Side-chain variants of a minibinder against a DNA deaminase immunity protein

The target was the double-stranded DNA deaminase immunity protein of Burkholderia cenocepacia: MYADDFDGEIEIDEVDSLVEFLSRRPAFDANNFVLTFEESGFPQLNIFAKNDIAVVYYMDIGENFVSKGNSASGGTEKFYENKLGGEVDLSKDCVVSKEQMIEAAKQFFATKQRPEQLTWSEL

The starting design was a 94-residue minibinder: SRPYRRQMHKLNARIIVAFSPGKSKAEVVALVIEVAKQEIELLGKIADKIEELENGLADVDEDGPTAEELRAQAIAPANYNVKQNISILKKLAQ

Modelled complex:
Amino acid sequence: MYADDFDGEIEIDEVDSLVEFLSRRPAFDANNFVLTFEESGFPQLNIFAKNDIAVVYYMDIGENFVSKGNSASGGTEKFYENKLGGEVDLSKDCVVSKEQMIEAAKQFFATKQRPEQLTWSEL
Amino acid sequence: SRPYRRQMHKLNARIIVAFSPGKSKAEVVALVIEVAKQEIELLGKIADKIEELENGLADVDEDGPTAEELRAQAIAPANYNVKQNISILKKLAQ
């Protein structure tokens, strides 16, 4: 599986390597991960992570979803697209825990399909 | 190394993030235009590099991508970028 973050792309063939990679926070206590099996880059899991929280996207042509969290509605949380910044304000309604993000990524790694361990909002 | 593929994937994803909950239609349209411009610019750089490699005008980097690898890095993501952009614009027009 191709796995990208602030520092570049690697290939991941083992779940333990995936979990280790998803723990990286190179700048702003943050990262942005792109996970895919395809040269096209889709379907992909796109993950904004900061501290112990994340927002998870599943992206394919015409089939796009964002994680749905349990937090009270209203307001935004700041995330980053790259190690120089690239600030992205995302709804707090989309925020999930780091642990939920890791379990979703493990399911995507195993199945190549949209993880069922998250609740999703269709975009 | 696959620097162009990485850049194409990130540009592709920015449009999807842009139409997340809480963005206005005007904000999404502006971001689609901005990303499309960057995609065109990146595809131009890839095309120029392929031409240089095929015509022997650039030094061969043994650790760098071949012209065929660069084509693979550009074609599949570009096809998905166009289809995804069309899908998003159709949703905005509804």

Binder helix 1 lay across the target's strands, running from an acidic patch (D4, E9, E39) to a hydrophobic one (F48, Y57, M59). Helix 3 met the target loops bearing S40, F42 and I61. All structures and binding effects were computed rather than measured, and may be mistaken. Each candidate was compared with the parent sequence, meaning the best design up to that point.

The first candidate carried R5F/I16V, and modelled binding held steady. F5 still touched target Y2 and E39 but gave up the arginine's salt bridges to E9 and E39, while the smaller V16 stayed against target M59 and N64. Those bridges therefore seemed dispensable, though the parent sequence was kept.

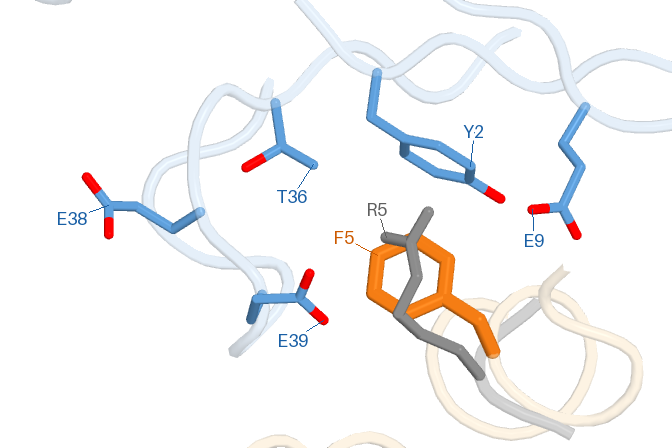
R5F is shown near target Y2, E9 and E39, with the old side chain gray, the new one orange and target residues blue. The close-ups each come from a single predicted structure, whose polar contacts are dashed; some don't hold up in repeat predictions, and the text doesn't count them.

With I16L/K45E, the predicted complex was about as tight as the parent's, and neither swap was retained. L16 added target Y57 to its neighbours without evident benefit. Binder position 45, on helix 2, made no lasting contact with the target whichever charge it bore.

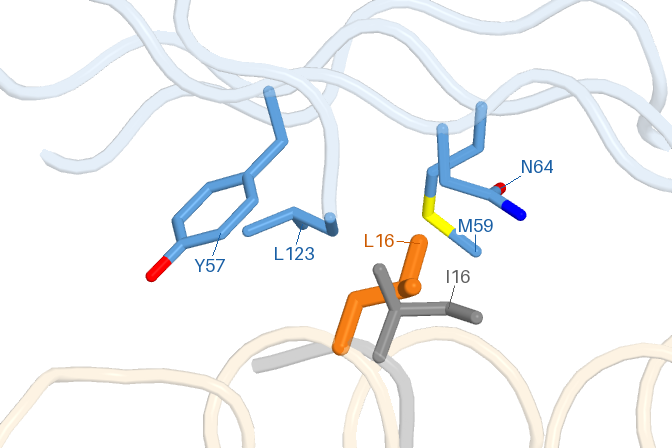
I16L is shown with target Y57, M59 and N64.

According to the prediction, H9E/V17Q/S20I made the binder no better or worse at holding the target. The new glutamate sat near the like-charged target E9, Q17 traded contact with target F48 and Y57 for a hydrogen bond to E81, and I20 lost the serine's bond to target Y57. New contacts from binder K10 and I16 may have compensated. The parent sequence stood.

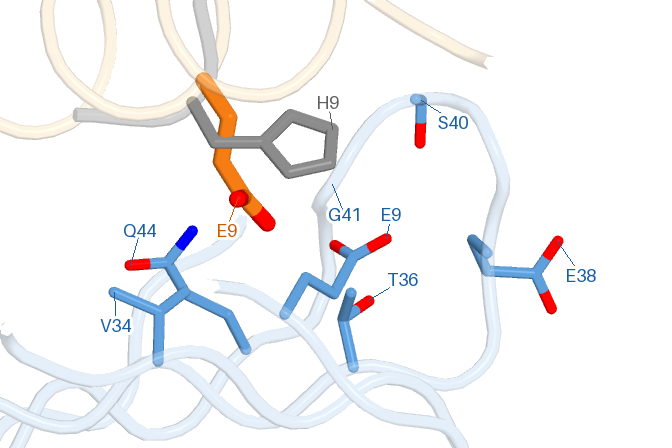
H9E is shown with target E9, V34 and G41.

For the K10H/A76N variant, computed affinity was essentially unchanged, and it was set aside. H10 replaced the salt bridge to target D4 with a hydrogen bond, perhaps an adequate substitute, and N76 rested on target S40 as alanine had.

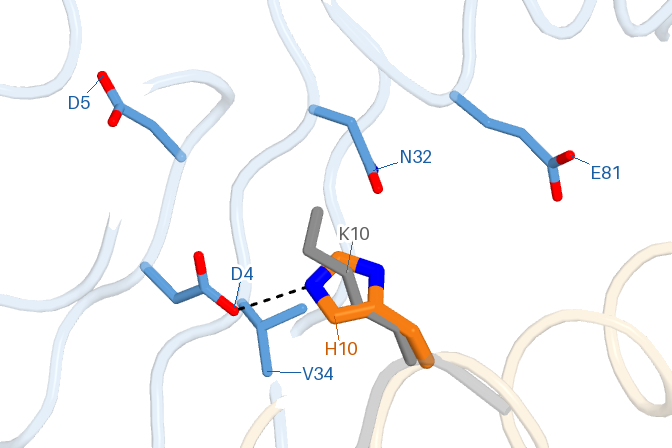
K10H is shown with target D4, N32 and V34.

Against the parent sequence, A13V/V17Y was predicted to be equivalent. V13 reached target N46 as well as M59, and Y17 added target E81 and V88 to F48 and Y57. Covering more of the strands was apparently not enough, and the swaps were dropped.

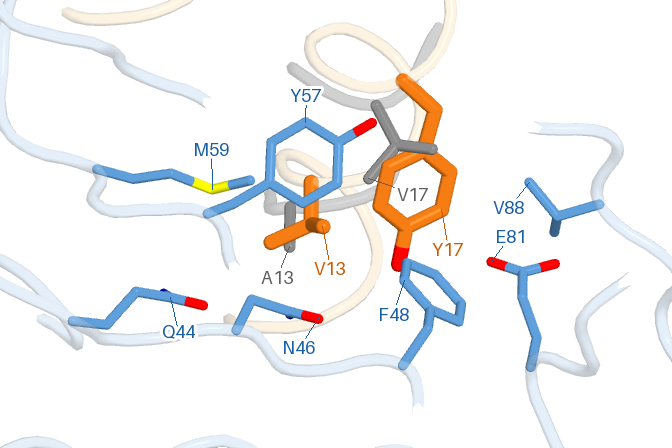
V17Y and A13V are shown with target N46, F48, Y57 and M59.

Placed in the parent sequence, H9K/A76E/Y80S left expected binding where it was and went no further. K9 formed a salt bridge with target E9 and a hydrogen bond to T36, in place of the histidine's bond to the G41 backbone. E76 stayed on target S40, S80 lost target I61, and binder K10 lost its bridge to target D4, so gains and losses may have cancelled.

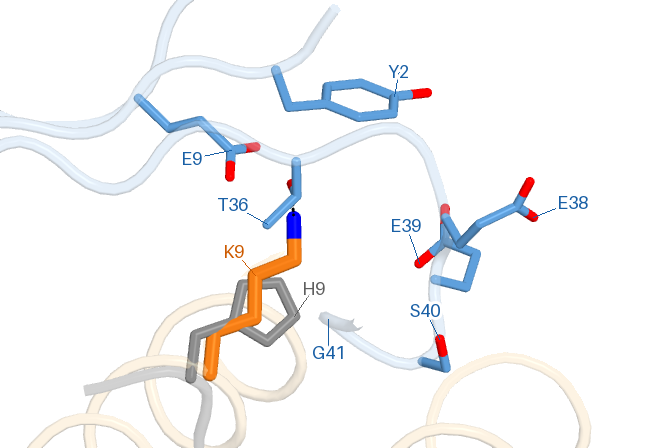
H9K is shown with target E9, T36 and G41.

When P77Y/Q84H was tried, modelled binding rose sharply, and this candidate became the parent sequence. The contacts did not explain the gain. Y77 lost the proline's contact with target S40, and H84 only grazed target F42 and I61, where glutamine had hydrogen-bonded to N64 and the backbone of D60 and G62. Removing a proline may have steadied helix 3, but neither swap was tested alone.

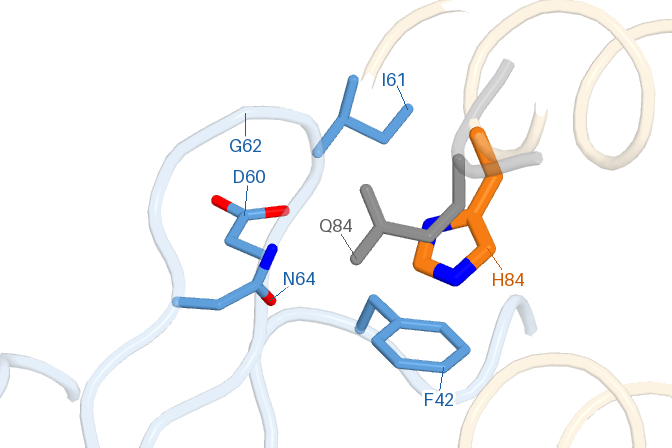
Q84H is shown with target F42, D60, I61, G62 and N64.

The complex bearing K10R/P21Q was predicted to be tighter than the parent's, and both swaps were carried forward. R10 kept the salt bridge to target D4, lay against V34 and hydrogen-bonded to both the side chain and backbone of N32, as suits a guanidinium group with several donors. Proline at binder position 21 had scarcely reached the target, whereas Q21 bonded to the backbone of target D89 and touched L90.

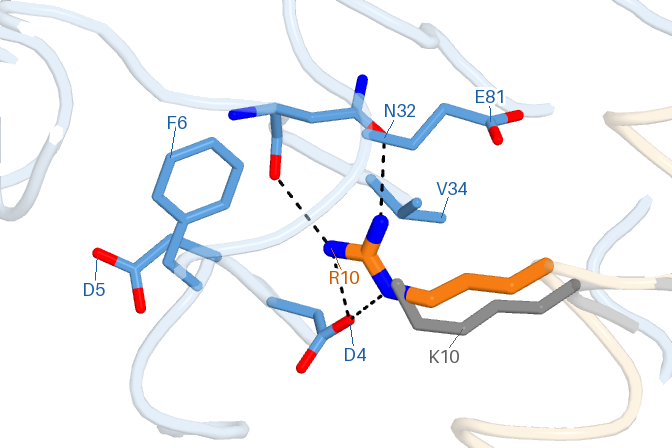
K10R is shown with target D4, N32 and V34.

By the prediction, I16V/K83A neither strengthened nor weakened the binder's hold, and the parent sequence remained. V16 lost target Y57, which isoleucine reached in this background, but kept M59 and N64. A83 still touched target I61, suggesting that this contact did not require a long side chain.

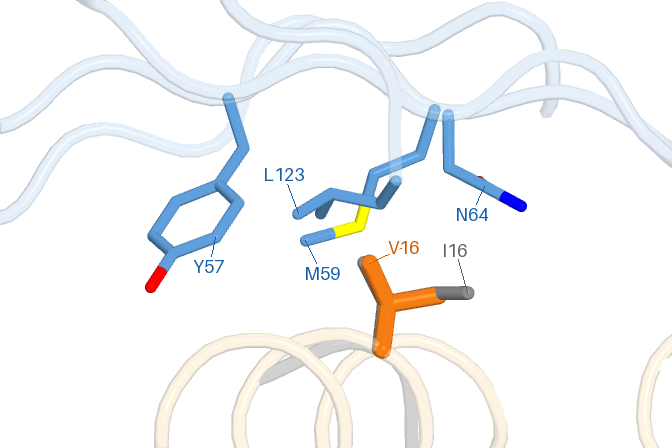
I16V is shown with target Y57, M59 and N64.

For the Y77A/Y80A/H84F variant, predicted affinity improved, and all three swaps were adopted. A77 gave up the hydrogen bond that tyrosine had by then formed with target E39, and A80 kept target S40 while releasing F42 and I61. F84 covered those two residues, as histidine had, and extended to target M59. A nonpolar ring plausibly suited this hydrophobic cluster, perhaps helped by the room left at binder position 80, although the contributions could not be separated.

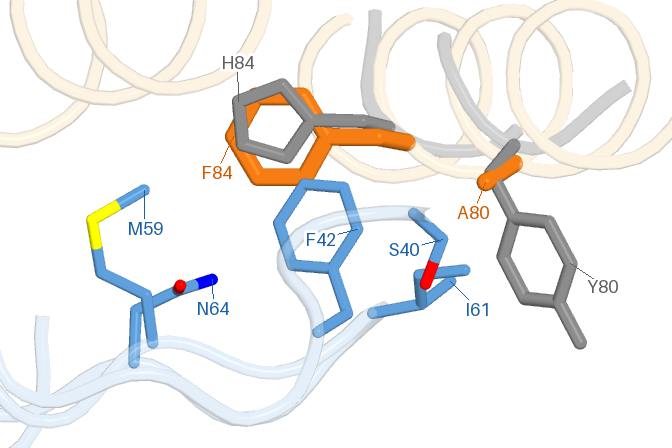
H84F and Y80A are shown with target S40, F42, M59 and I61.

Compared with the parent sequence, N12Y/K91Y gave weaker computed binding and was discarded. Y12 touched target F42 just as asparagine had, while Y91 lost the lysine's hydrogen bond to the backbone of L123, the last residue of the target chain. Binder F84 also parted from target M59. Either the lost bond or crowding around target F42 could have been responsible.

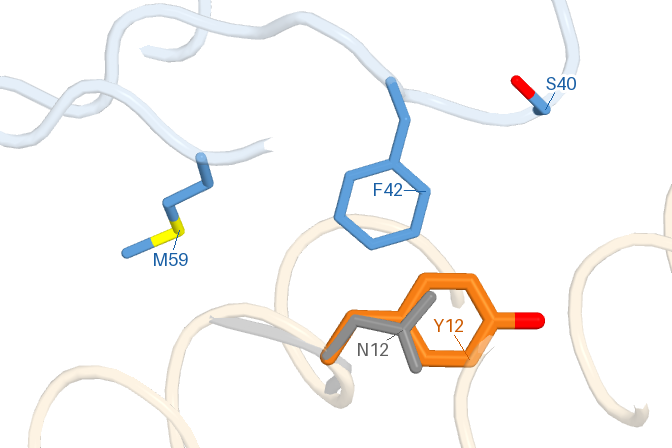
N12Y is shown with target S40, F42 and M59.

Introduced into the parent sequence, S1K/R10W shifted predicted binding unfavorably and was not kept. Binder position 1 had no stable target contact before or after. W10 hydrogen-bonded to target E81 but abandoned D4, N32 and V34, making the loss of the arginine's polar network the likelier cause.

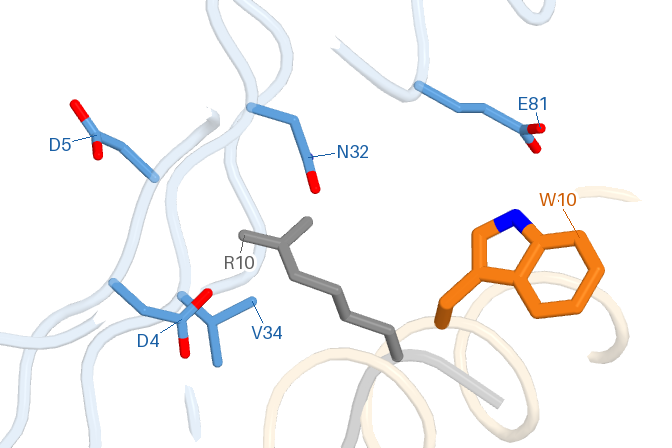
R10W is shown with target D4, N32, V34 and E81.

R5F/I16V was then tried on the current parent sequence; modelled binding rose, and the pair was carried forward. F5 touched only target E39, giving up Y2 and both salt bridges, but binder R2 picked up target Y2 and a bridge to E9. V16 preserved the contacts with target Y57, M59 and N64. The same pair had been neutral in the starting design, so its benefit appeared to depend on the intervening swaps.

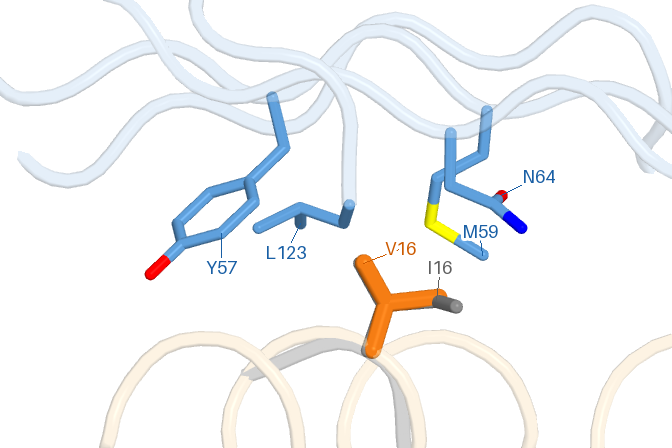
I16V is shown with target Y57, M59, N64 and L123.

The complex formed with S20L/Q21W was expected to be looser, and the parent sequence was retained. L20 added target V66 but lost the serine's hydrogen bond to Y57. W21 bonded to target Y57 instead of the D89 backbone and spread onto T76 and S91. The bulkier pair may have fitted this edge less well, though losing the serine had been tolerated in the candidate containing S20I.

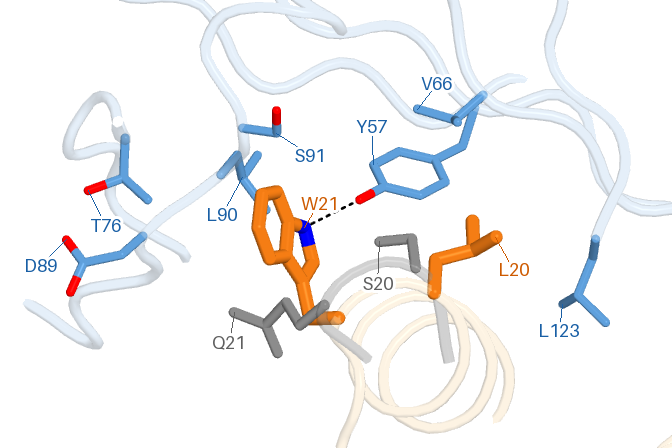
Q21W and S20L are shown with target Y57, V66, D89 and L90.

According to the prediction, A13R/V17E left the binder's grip much as it was, and it was not adopted. R13 reached beyond target M59 to N46 and F48 and formed a salt bridge with E81. E17 lost target F48 and Y57 and placed a negative charge near that same E81, possibly offsetting the new bridge.

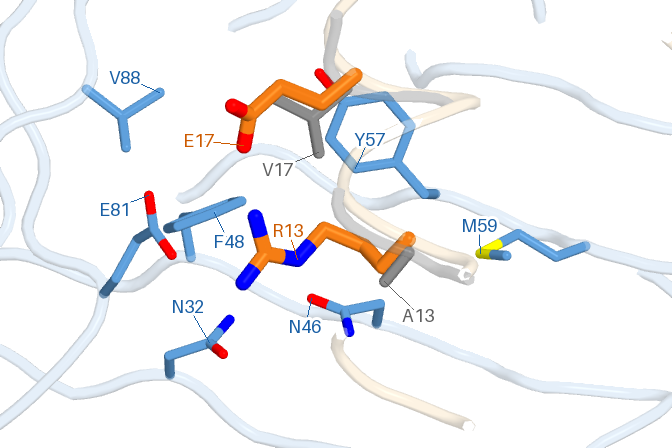
A13R and V17E are shown with target F48, Y57, M59 and E81.

The best design overall carried R5F/K10R/I16V/P21Q/P77A/Y80A/Q84F and was predicted to bind far better than the start, with a confidently modelled interface: SRPYFRQMHRLNARIVVAFSQGKSKAEVVALVIEVAKQEIELLGKIADKIEELENGLADVDEDGPTAEELRAQAIAAANANVKFNISILKKLAQ

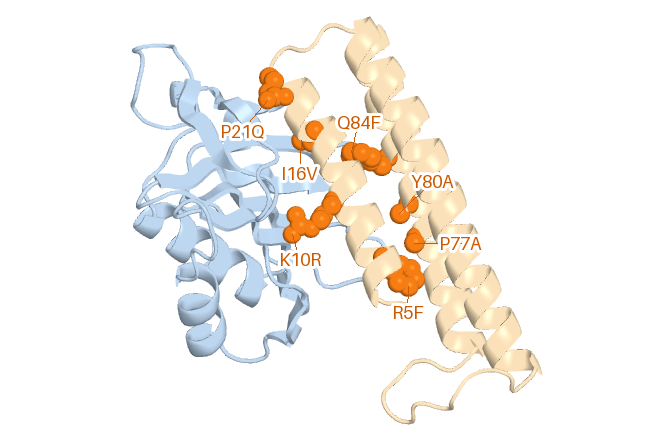
The final complex is shown with the target pale blue, the binder pale orange and the side chains that differ from the start as orange spheres.

Taken together, the predictions favored a binder whose helix 1 matched the changing chemistry beneath it. Arginines at binder positions 2, 6 and 10 answered target D4, E9 and E39, with R10 also bonding to target N32, while binder position 5 could be aromatic. Modest nonpolar residues at binder positions 13, 16 and 17 sufficed over target F48, Y57 and M59, where candidates with larger ones gained nothing. At the edge, binder S20, Q21 and K91 supplied hydrogen bonds to target Y57 and the backbones of D89 and L123. On helix 3, the favored combination was phenylalanine at 84, against target F42 and M59, with alanine at 80 and no proline at 77.

The predictions disfavored candidates that put large aromatic residues in place of the binder's hydrogen-bonding R10, Q21 or K91. Because every swap came with at least one other, these preferences applied most securely to the combinations in which they were seen.